# Minibinder variants against a DUF3806 domain-containing protein

The target was a DUF3806 domain-containing protein from unclassified Agarivorans.

Target sequence: MDNQQFSTLMAETAEDAVNFIESTSSERPDYSLTSLALVDQLIESLSTQHLDEKEMFTYSYMLGAYLGEVYKKQAGGEWLFIEETEDEPPQTFFKNGERSIAFPGKVYHALFGQEEITMSEYIEQLLED

Starting binder sequence: QKKFSELSPEEYFAILFKEFIIARKLVKKYPFKDTDEFMEVFLKELLEQNPDIKELYNNDPDFRERVRKNAIGWYEFFKSQ

In silico complex, binder last:
């Protein structure tokens, strides 16, 4: 999958998150920094539920894609798909300069209650660096 | 032969990613009449495109059940969107 195809997939996956958030909260997130409050509220709600492995993956990926699109609007950068090798599975990163960010992985840890800060706070910290 | 129990979390996440992409594409593109019709098309596309997944699917019953359960879950999720 080339980078343009991957960027299109990630943008479409972020829109899946928009549709899902709208369906559960009646508010449609608009890719603004302020909209990250809706992501934070959803993660808080989901983290108290029993999620199976497919749900964990789906929410991590959709919300991770949304975070990346919000960050992209503020700071630029691009999605990077690293193809699998014999030794490594394929990986999803967002690159900005020398920084590589695994947004889906960050959401995954937040869903498990393993993050000390919200995704709003995380994005704010990334923008300050 | 590699078994599901021998996959690292990263390896399994990568398989879920490939399954997710195919399931999402199919549900958004085709008006399947039921999960059986979806499953037939999903498995054909997944296994033809991914020989490593095909080998694991054919040789590991637990992996087979996970693939099928997860695909049904994605079918229902994306159809409700």
């Amino acid at each position: 999958m080339d980078n343009q195809q991957f960027s299109t997939l990630m943008a479409e996956t972020a829109e899946d998150a928009v549709n899902f958030i709208e369906s559960t909260s009646s508010e449609r997130p608009d890719y603004s920094l302020t909209s990250l409050a809706l992501v934070d509220q959803l993660i808080e709600s989901l983290s108290t539920q029993h999620l199976d492995e497919k749900e964990m993956f789906t929410y991590s990926y959709m919300l991770g894609a949304y975070l990346g699109e919000v960050y992209k609007k503020q700071a630029g950068g691009e999605w990077l798909f690293i193809e699998e090798t014999e030794d490594e599975p394929p990986q999803t990163f967002f690159k900005n300069g020398e920084r590589s960010i695994a947004f889906p992985g960050k959401v995954y840890h937040a869903l498990f209650g393993q993050e000390e800060i919200t995704m709003s706070e995380y994005i704010e910290q990334l923008l300050e660096d | 032969q590699k078994k599901f129990s021998e996959l690292s979390p990263e390896e399994y996440f990568a398989i879920l990613f490939k399954e997710f992409i195919i399931a999402r594409k199919l549900v958004k593109k085709y008006p399947f009449k039921d999960t059986d019709e979806f499953m037939e098309v999903f498995l054909k596309e997944l296994l033809e495109q991914n020989p490593d997944i095909k080998e694991l699917y054919n040789n590991d019953p637990d992996f087979r059940e996970r693939v099928r359960k997860n695909a049904i879950g994605w079918y229902e999720f994306f159809k409700s969107q």

All structures and binding effects described here were predicted by computation, not measured.

## Arg24→Ala/Gln81→Asn

Arg24→Ala/Gln81→Asn was predicted to be strongly deleterious relative to the parent sequence, meaning the best binder so far. Arg24, in the binder's first helix, had formed salt bridges with target Glu12 and Asp16, while terminal Gln81 had only grazed the target. The variant could not be placed reliably. Losing the charge pairing was a plausible cause, though neither edit was isolated.

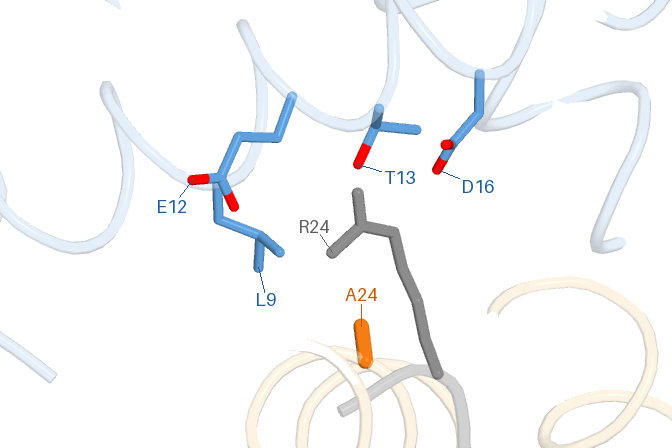
Arg24→Ala near target Glu12 and Asp16, with the old side chain gray, the new one orange and target residues blue. In every panel, a dashed line is a polar contact in that particular model; a bond that most other predictions lack is treated as absent in the text.

## Leu16→Lys

Leu16→Lys was predicted to destabilize the complex severely. Leu16, in the first helix, had rested against target Phe57, and with lysine no dependable binding mode emerged. A charged group was probably a poor replacement beside that nonpolar ring.

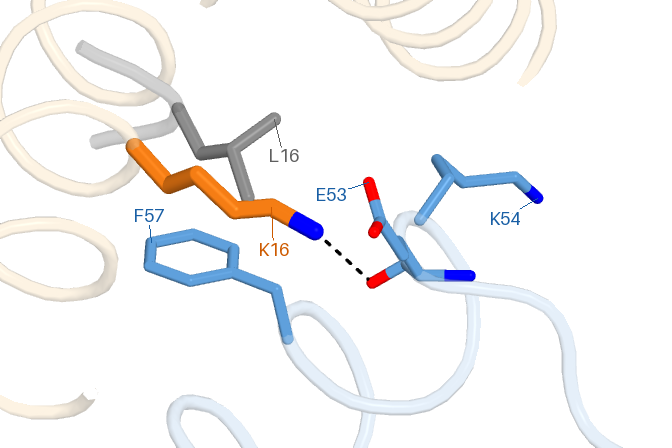
Leu16→Lys beside target Glu53, Lys54 and Phe57.

## Phe17→Tyr

With Phe17→Tyr, predicted binding was much weaker. Tyrosine kept this first-helix position's contacts with target Phe57, Tyr61 and Phe81 and added Phe6, while binder Phe20 reached target Thr13. These contacts did not explain the loss, although burying a hydroxyl among aromatic rings may have been costly.

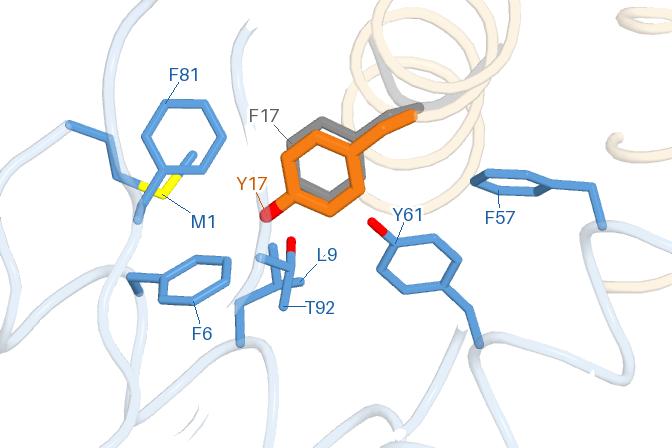
Phe17→Tyr among target residues including Phe6, Phe57, Tyr61 and Phe81.

## Ala14→Ser/Asn70→Asp/Trp74→Leu/Gln81→Asn

Ala14→Ser/Asn70→Asp/Trp74→Leu/Gln81→Asn was predicted to boost binding and became the parent sequence. Ser14 stayed against target Pro90 and added a hydrogen bond to Glu84, while Asn81 made a backbone hydrogen bond to target Asn19. In the fourth helix, Asp70 and Leu74 remained against target Lys54, but their predecessors' hydrogen bonds to Glu53 and Thr58, respectively, disappeared.

Elsewhere, binder Leu16 gained contact with target Glu53 and Lys54, binder Phe20 reached Thr13, and binder Tyr12 lost its hydrogen bond to Glu53. No single edit could be credited, but the tolerance of Asn81 here pointed toward Arg24→Ala as the earlier liability.

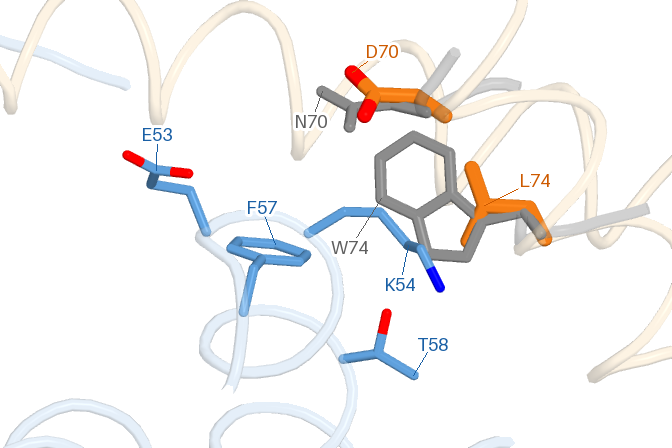
Trp74→Leu and Asn70→Asp near target Glu53, Lys54, Phe57 and Thr58.

## Phe13→Tyr/Lys28→Ala/Leu74→Val/Phe77→Tyr

Phe13→Tyr/Lys28→Ala/Leu74→Val/Phe77→Tyr was predicted to diminish binding sharply, and the binder's placement became uncertain. The edits removed Lys28's salt bridge to target Asp16 and shortened the side chain against target Lys54. They also added hydroxyls where Phe13 had met target Phe57 and Tyr108, and where Phe77 had met target Phe20, Thr58 and Met62. Any of these could have contributed.

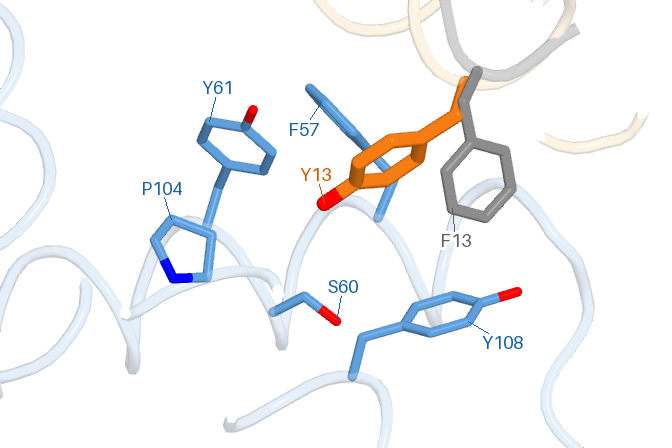
Phe13→Tyr near target Phe57, Tyr61 and Tyr108.

## Phe13→Gln

Phe13→Gln was predicted to be beneficial and was carried forward. The first-helix phenylalanine had lain against target Phe57 and Tyr108, whereas glutamine only brushed those residues and Glu53. Binder Arg66 also lost its salt bridge to target Glu53. The contacts offered no explanation for the gain, but an aromatic ring was evidently dispensable here.

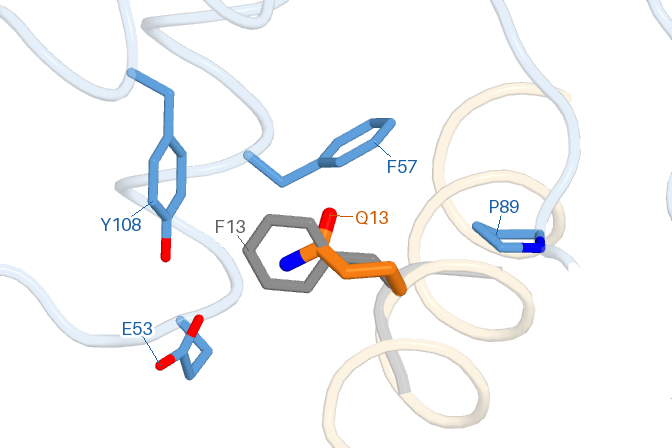
Phe13→Gln with target Glu53, Phe57, Pro89 and Tyr108.

## Lys18→His/Arg24→Tyr/Leu74→Ala/Phe78→Ala

Lys18→His/Arg24→Tyr/Leu74→Ala/Phe78→Ala was predicted to be highly deleterious. No trustworthy complex was obtained. Lys18 had paired with target Glu84, and Arg24 with target Glu12 and Asp16, so lost positive charge was a likely factor. The alanines also removed bulk against target Lys54 and at the fringe near Asp16.

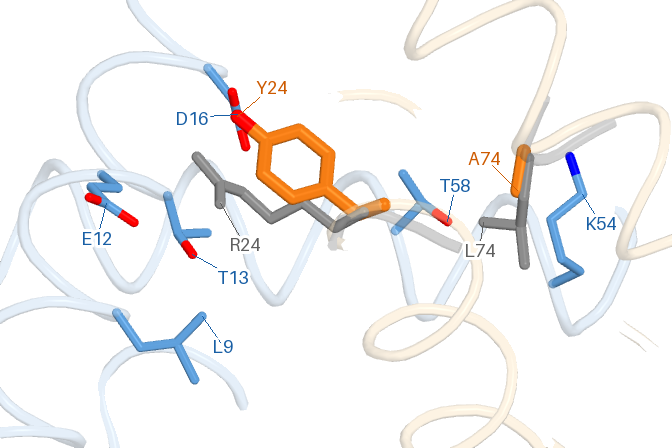
Arg24→Tyr and Leu74→Ala, overlaid on the parent's pose, near target Glu12, Asp16, Lys54 and Thr58.

## Ser80→Ala

Ser80→Ala was predicted to be neutral and was not kept. Neither side chain, late in the fourth helix, made lasting contact with the target, so the hydroxyl probably mattered little.

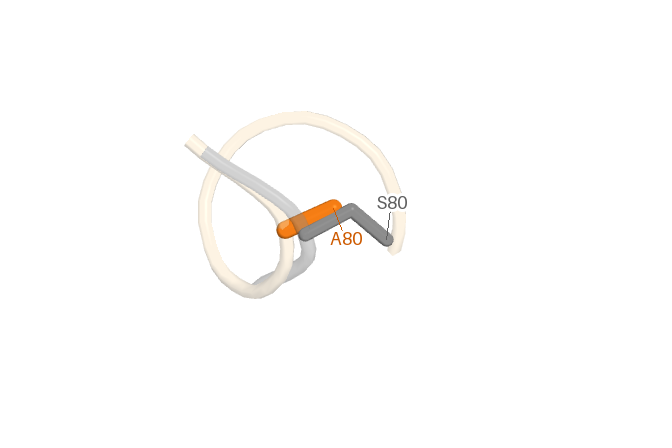
Ser80→Ala, with no target residue close enough to draw.

## Phe20→Tyr/Arg66→Glu

Predicted binding was weaker for Phe20→Tyr/Arg66→Glu. Tyr20 kept the first-helix ring against target Phe57, Thr58 and Tyr61 but lost Thr13. In the fourth helix, Arg66 had by then paired with target Asp52, whereas glutamate found no steady partner. Either the added hydroxyl or the charge reversal could have been responsible.

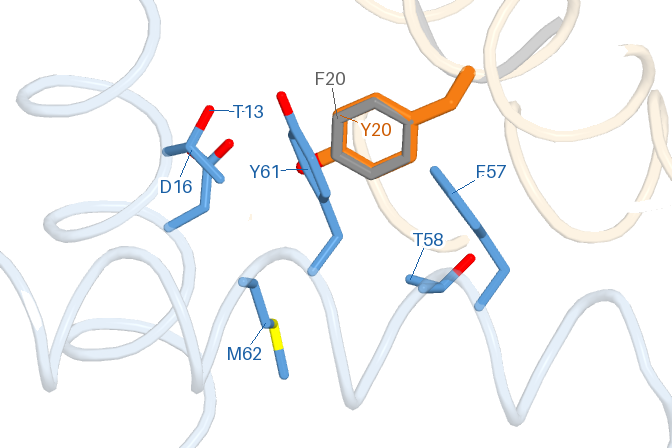
Phe20→Tyr among target residues including Thr13, Phe57, Thr58 and Tyr61.

## Phe20→Tyr/Arg24→Phe/Arg66→Ala/Asp70→Val

Phe20→Tyr/Arg24→Phe/Arg66→Ala/Asp70→Val was predicted to destabilize the complex greatly, leaving its geometry unresolved. The arginines that had paired with target Glu12, Asp16 and Asp52 were gone, and valine replaced the acid beside target Lys54. Tyr20 had previously allowed a defined pose, so these other edits were the likelier reason for losing it.

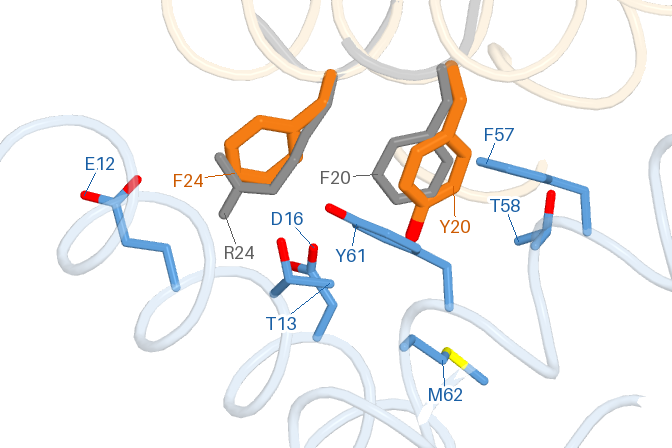
Arg24→Phe and Phe20→Tyr, overlaid on the parent's pose, near target Glu12, Asp16, Phe57 and Tyr61.

## Tyr12→Asn/Asp70→Trp/Phe77→Ile/Phe78→Lys

For Tyr12→Asn/Asp70→Trp/Phe77→Ile/Phe78→Lys, predicted binding was far weaker, with no settled orientation. The variant gave up Tyr12's ring against target Glu53, Phe77's against target Phe20, Thr58 and Met62, and Phe78's near target Asp16. Tryptophan may also have crowded target Lys54, but these effects could not be separated.

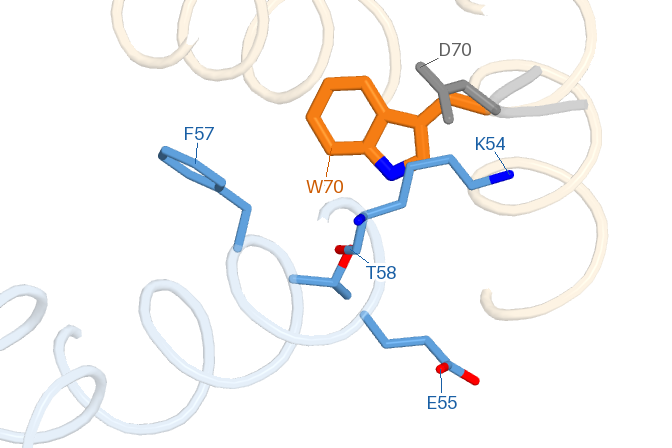
Asp70→Trp near target Lys54, Glu55, Phe57 and Thr58.

## Arg24→Phe

Arg24→Phe alone was predicted to diminish binding drastically. Arginine had lain along target Glu12 and formed salt bridges with it and Asp16, whereas the phenylalanine variant could not be positioned with confidence. This isolated edit suggested that the acidic patch needed a positive partner rather than bulk, consistent with the alanine and tyrosine variants.

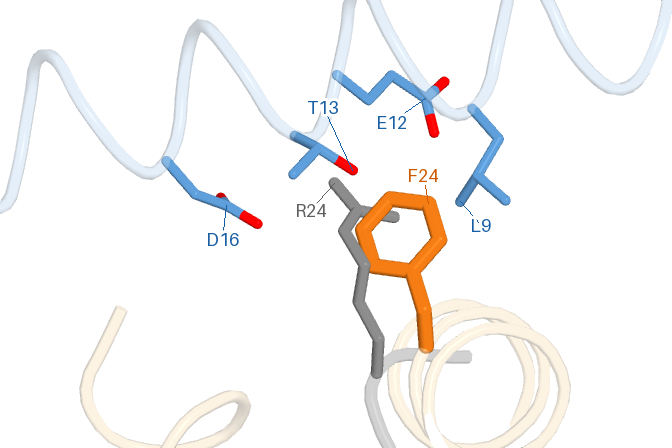
Arg24→Phe beside target Leu9, Glu12, Thr13 and Asp16.

## Arg66→Tyr/Asp70→Trp/Phe77→Tyr/Phe78→Lys

Arg66→Tyr/Asp70→Trp/Phe77→Tyr/Phe78→Lys was predicted to be severely deleterious. These fourth-helix edits removed the charge paired with target Asp52, added bulk beside Lys54, put a hydroxyl near Met62 and replaced a peripheral ring with a charge. No credible arrangement remained to show which mattered most.

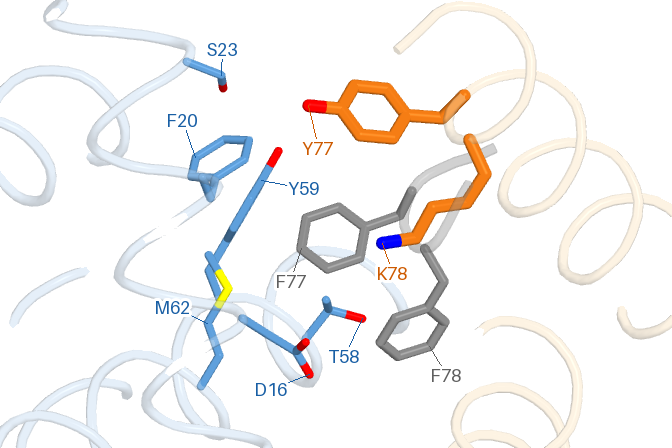
Phe77→Tyr and Phe78→Lys, overlaid on the parent's pose, near target Asp16, Phe20, Thr58 and Met62.

## Lys25→Phe

Lys25→Phe left predicted binding essentially unchanged, and the parent sequence was retained. Although adjacent to Arg24 in the first helix, this position did not engage the target steadily with either side chain, which probably explained its tolerance.

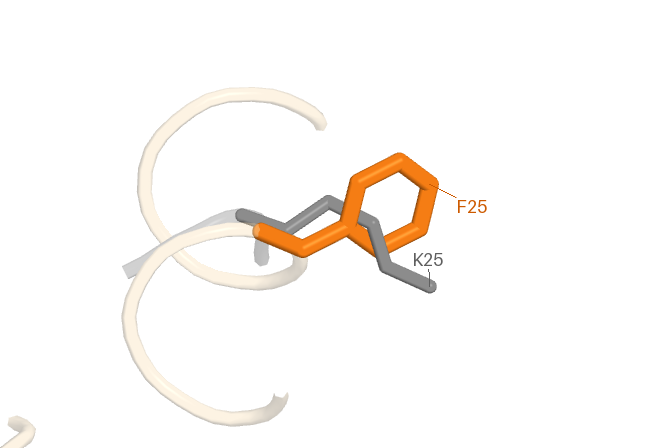
Lys25→Phe, with no target residue near enough to show.

## Ser5→Lys/Glu10→Lys

Ser5→Lys/Glu10→Lys was predicted to stabilize the complex and became the parent sequence. Glu10, in the first helix, had only skimmed target Pro89, whereas Lys10 settled against it and formed a salt bridge with Glu88. Loop position 5 made no persistent contact before or after. Matching the acidic target loop at position 10 was the likelier source of the gain, although Lys5 could have helped through longer-range attraction.

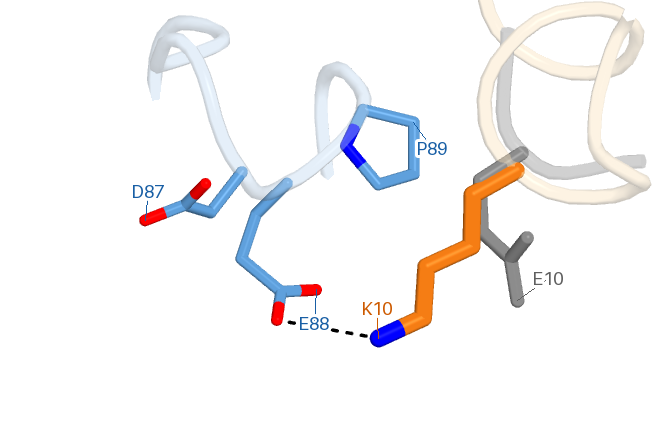
Glu10→Lys beside target Asp87, Glu88 and Pro89.

## Gln13→Asn/Ser14→Gln/Phe77→Tyr/Asn81→Arg

Gln13→Asn/Ser14→Gln/Phe77→Tyr/Asn81→Arg was predicted to diminish binding heavily, and no reliable pose was found. Gln13 had made only glancing contacts, but Ser14 had hydrogen-bonded to target Glu84, and Asn81 to target Asn19 and the Phe20 backbone. Tyr77, facing target Phe20, Thr58 and Met62, had now appeared in three strongly unfavorable variants, making its hydroxyl suspect, though it was never tested alone.

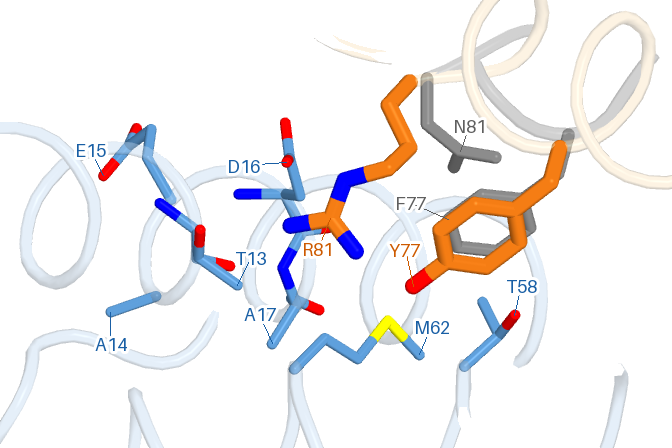
Phe77→Tyr and Asn81→Arg, overlaid on the parent's pose, near target Thr13, Asp16, Thr58 and Met62.

## The resulting design

The best design carried Ser5→Lys/Glu10→Lys/Phe13→Gln/Ala14→Ser/Asn70→Asp/Trp74→Leu/Gln81→Asn. Its predicted binding was much stronger than the starting binder's, and its interface was modelled with confidence.

Final binder sequence: QKKFKELSPKEYQSILFKEFIIARKLVKKYPFKDTDEFMEVFLKELLEQNPDIKELYNNDPDFRERVRKDAIGLYEFFKSN

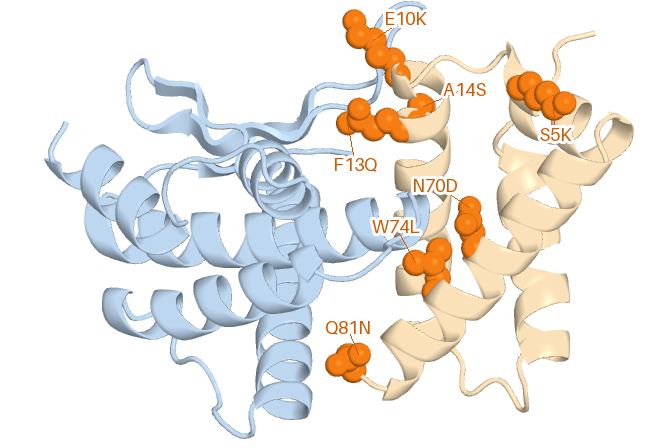
The final complex, with the target pale blue, the binder pale orange and side chains that differ from the start as orange spheres.

## What the predictions favored for this target

The predictions favored a nonpolar center, with binder Leu16, Phe17 and Phe20 gathered around target Phe57 and both rings also meeting Tyr61. Binder Ile21 covered target Leu9, and binder Phe77 met target Phe20, Thr58 and Met62. Lysine at binder position 16 and tyrosine at 17 were each very costly alone, while tyrosine at 20 or 77 was disfavored only in combinations.

Around that center, the favored designs matched target acids with basic side chains. Binder Arg24, against Glu12 and Asp16, had the clearest support, since every variant replacing it lost a defined pose. Binder Lys10, Lys18, Lys28 and Arg66 paired with target Glu88, Glu84, Asp16 and Asp52, respectively, though none was tested alone.

Glutamine was preferred to phenylalanine at binder position 13. Small polar Ser14 and Asn81 supplied hydrogen bonds, and Asp70 and Leu74 flanked target Lys54, but these four were supported only as a group. Binder positions 25 and 80 tolerated the edits tried. Overall, the predictions argued against adding polar groups to the nonpolar center or removing positive charge opposite the target's acidic patches.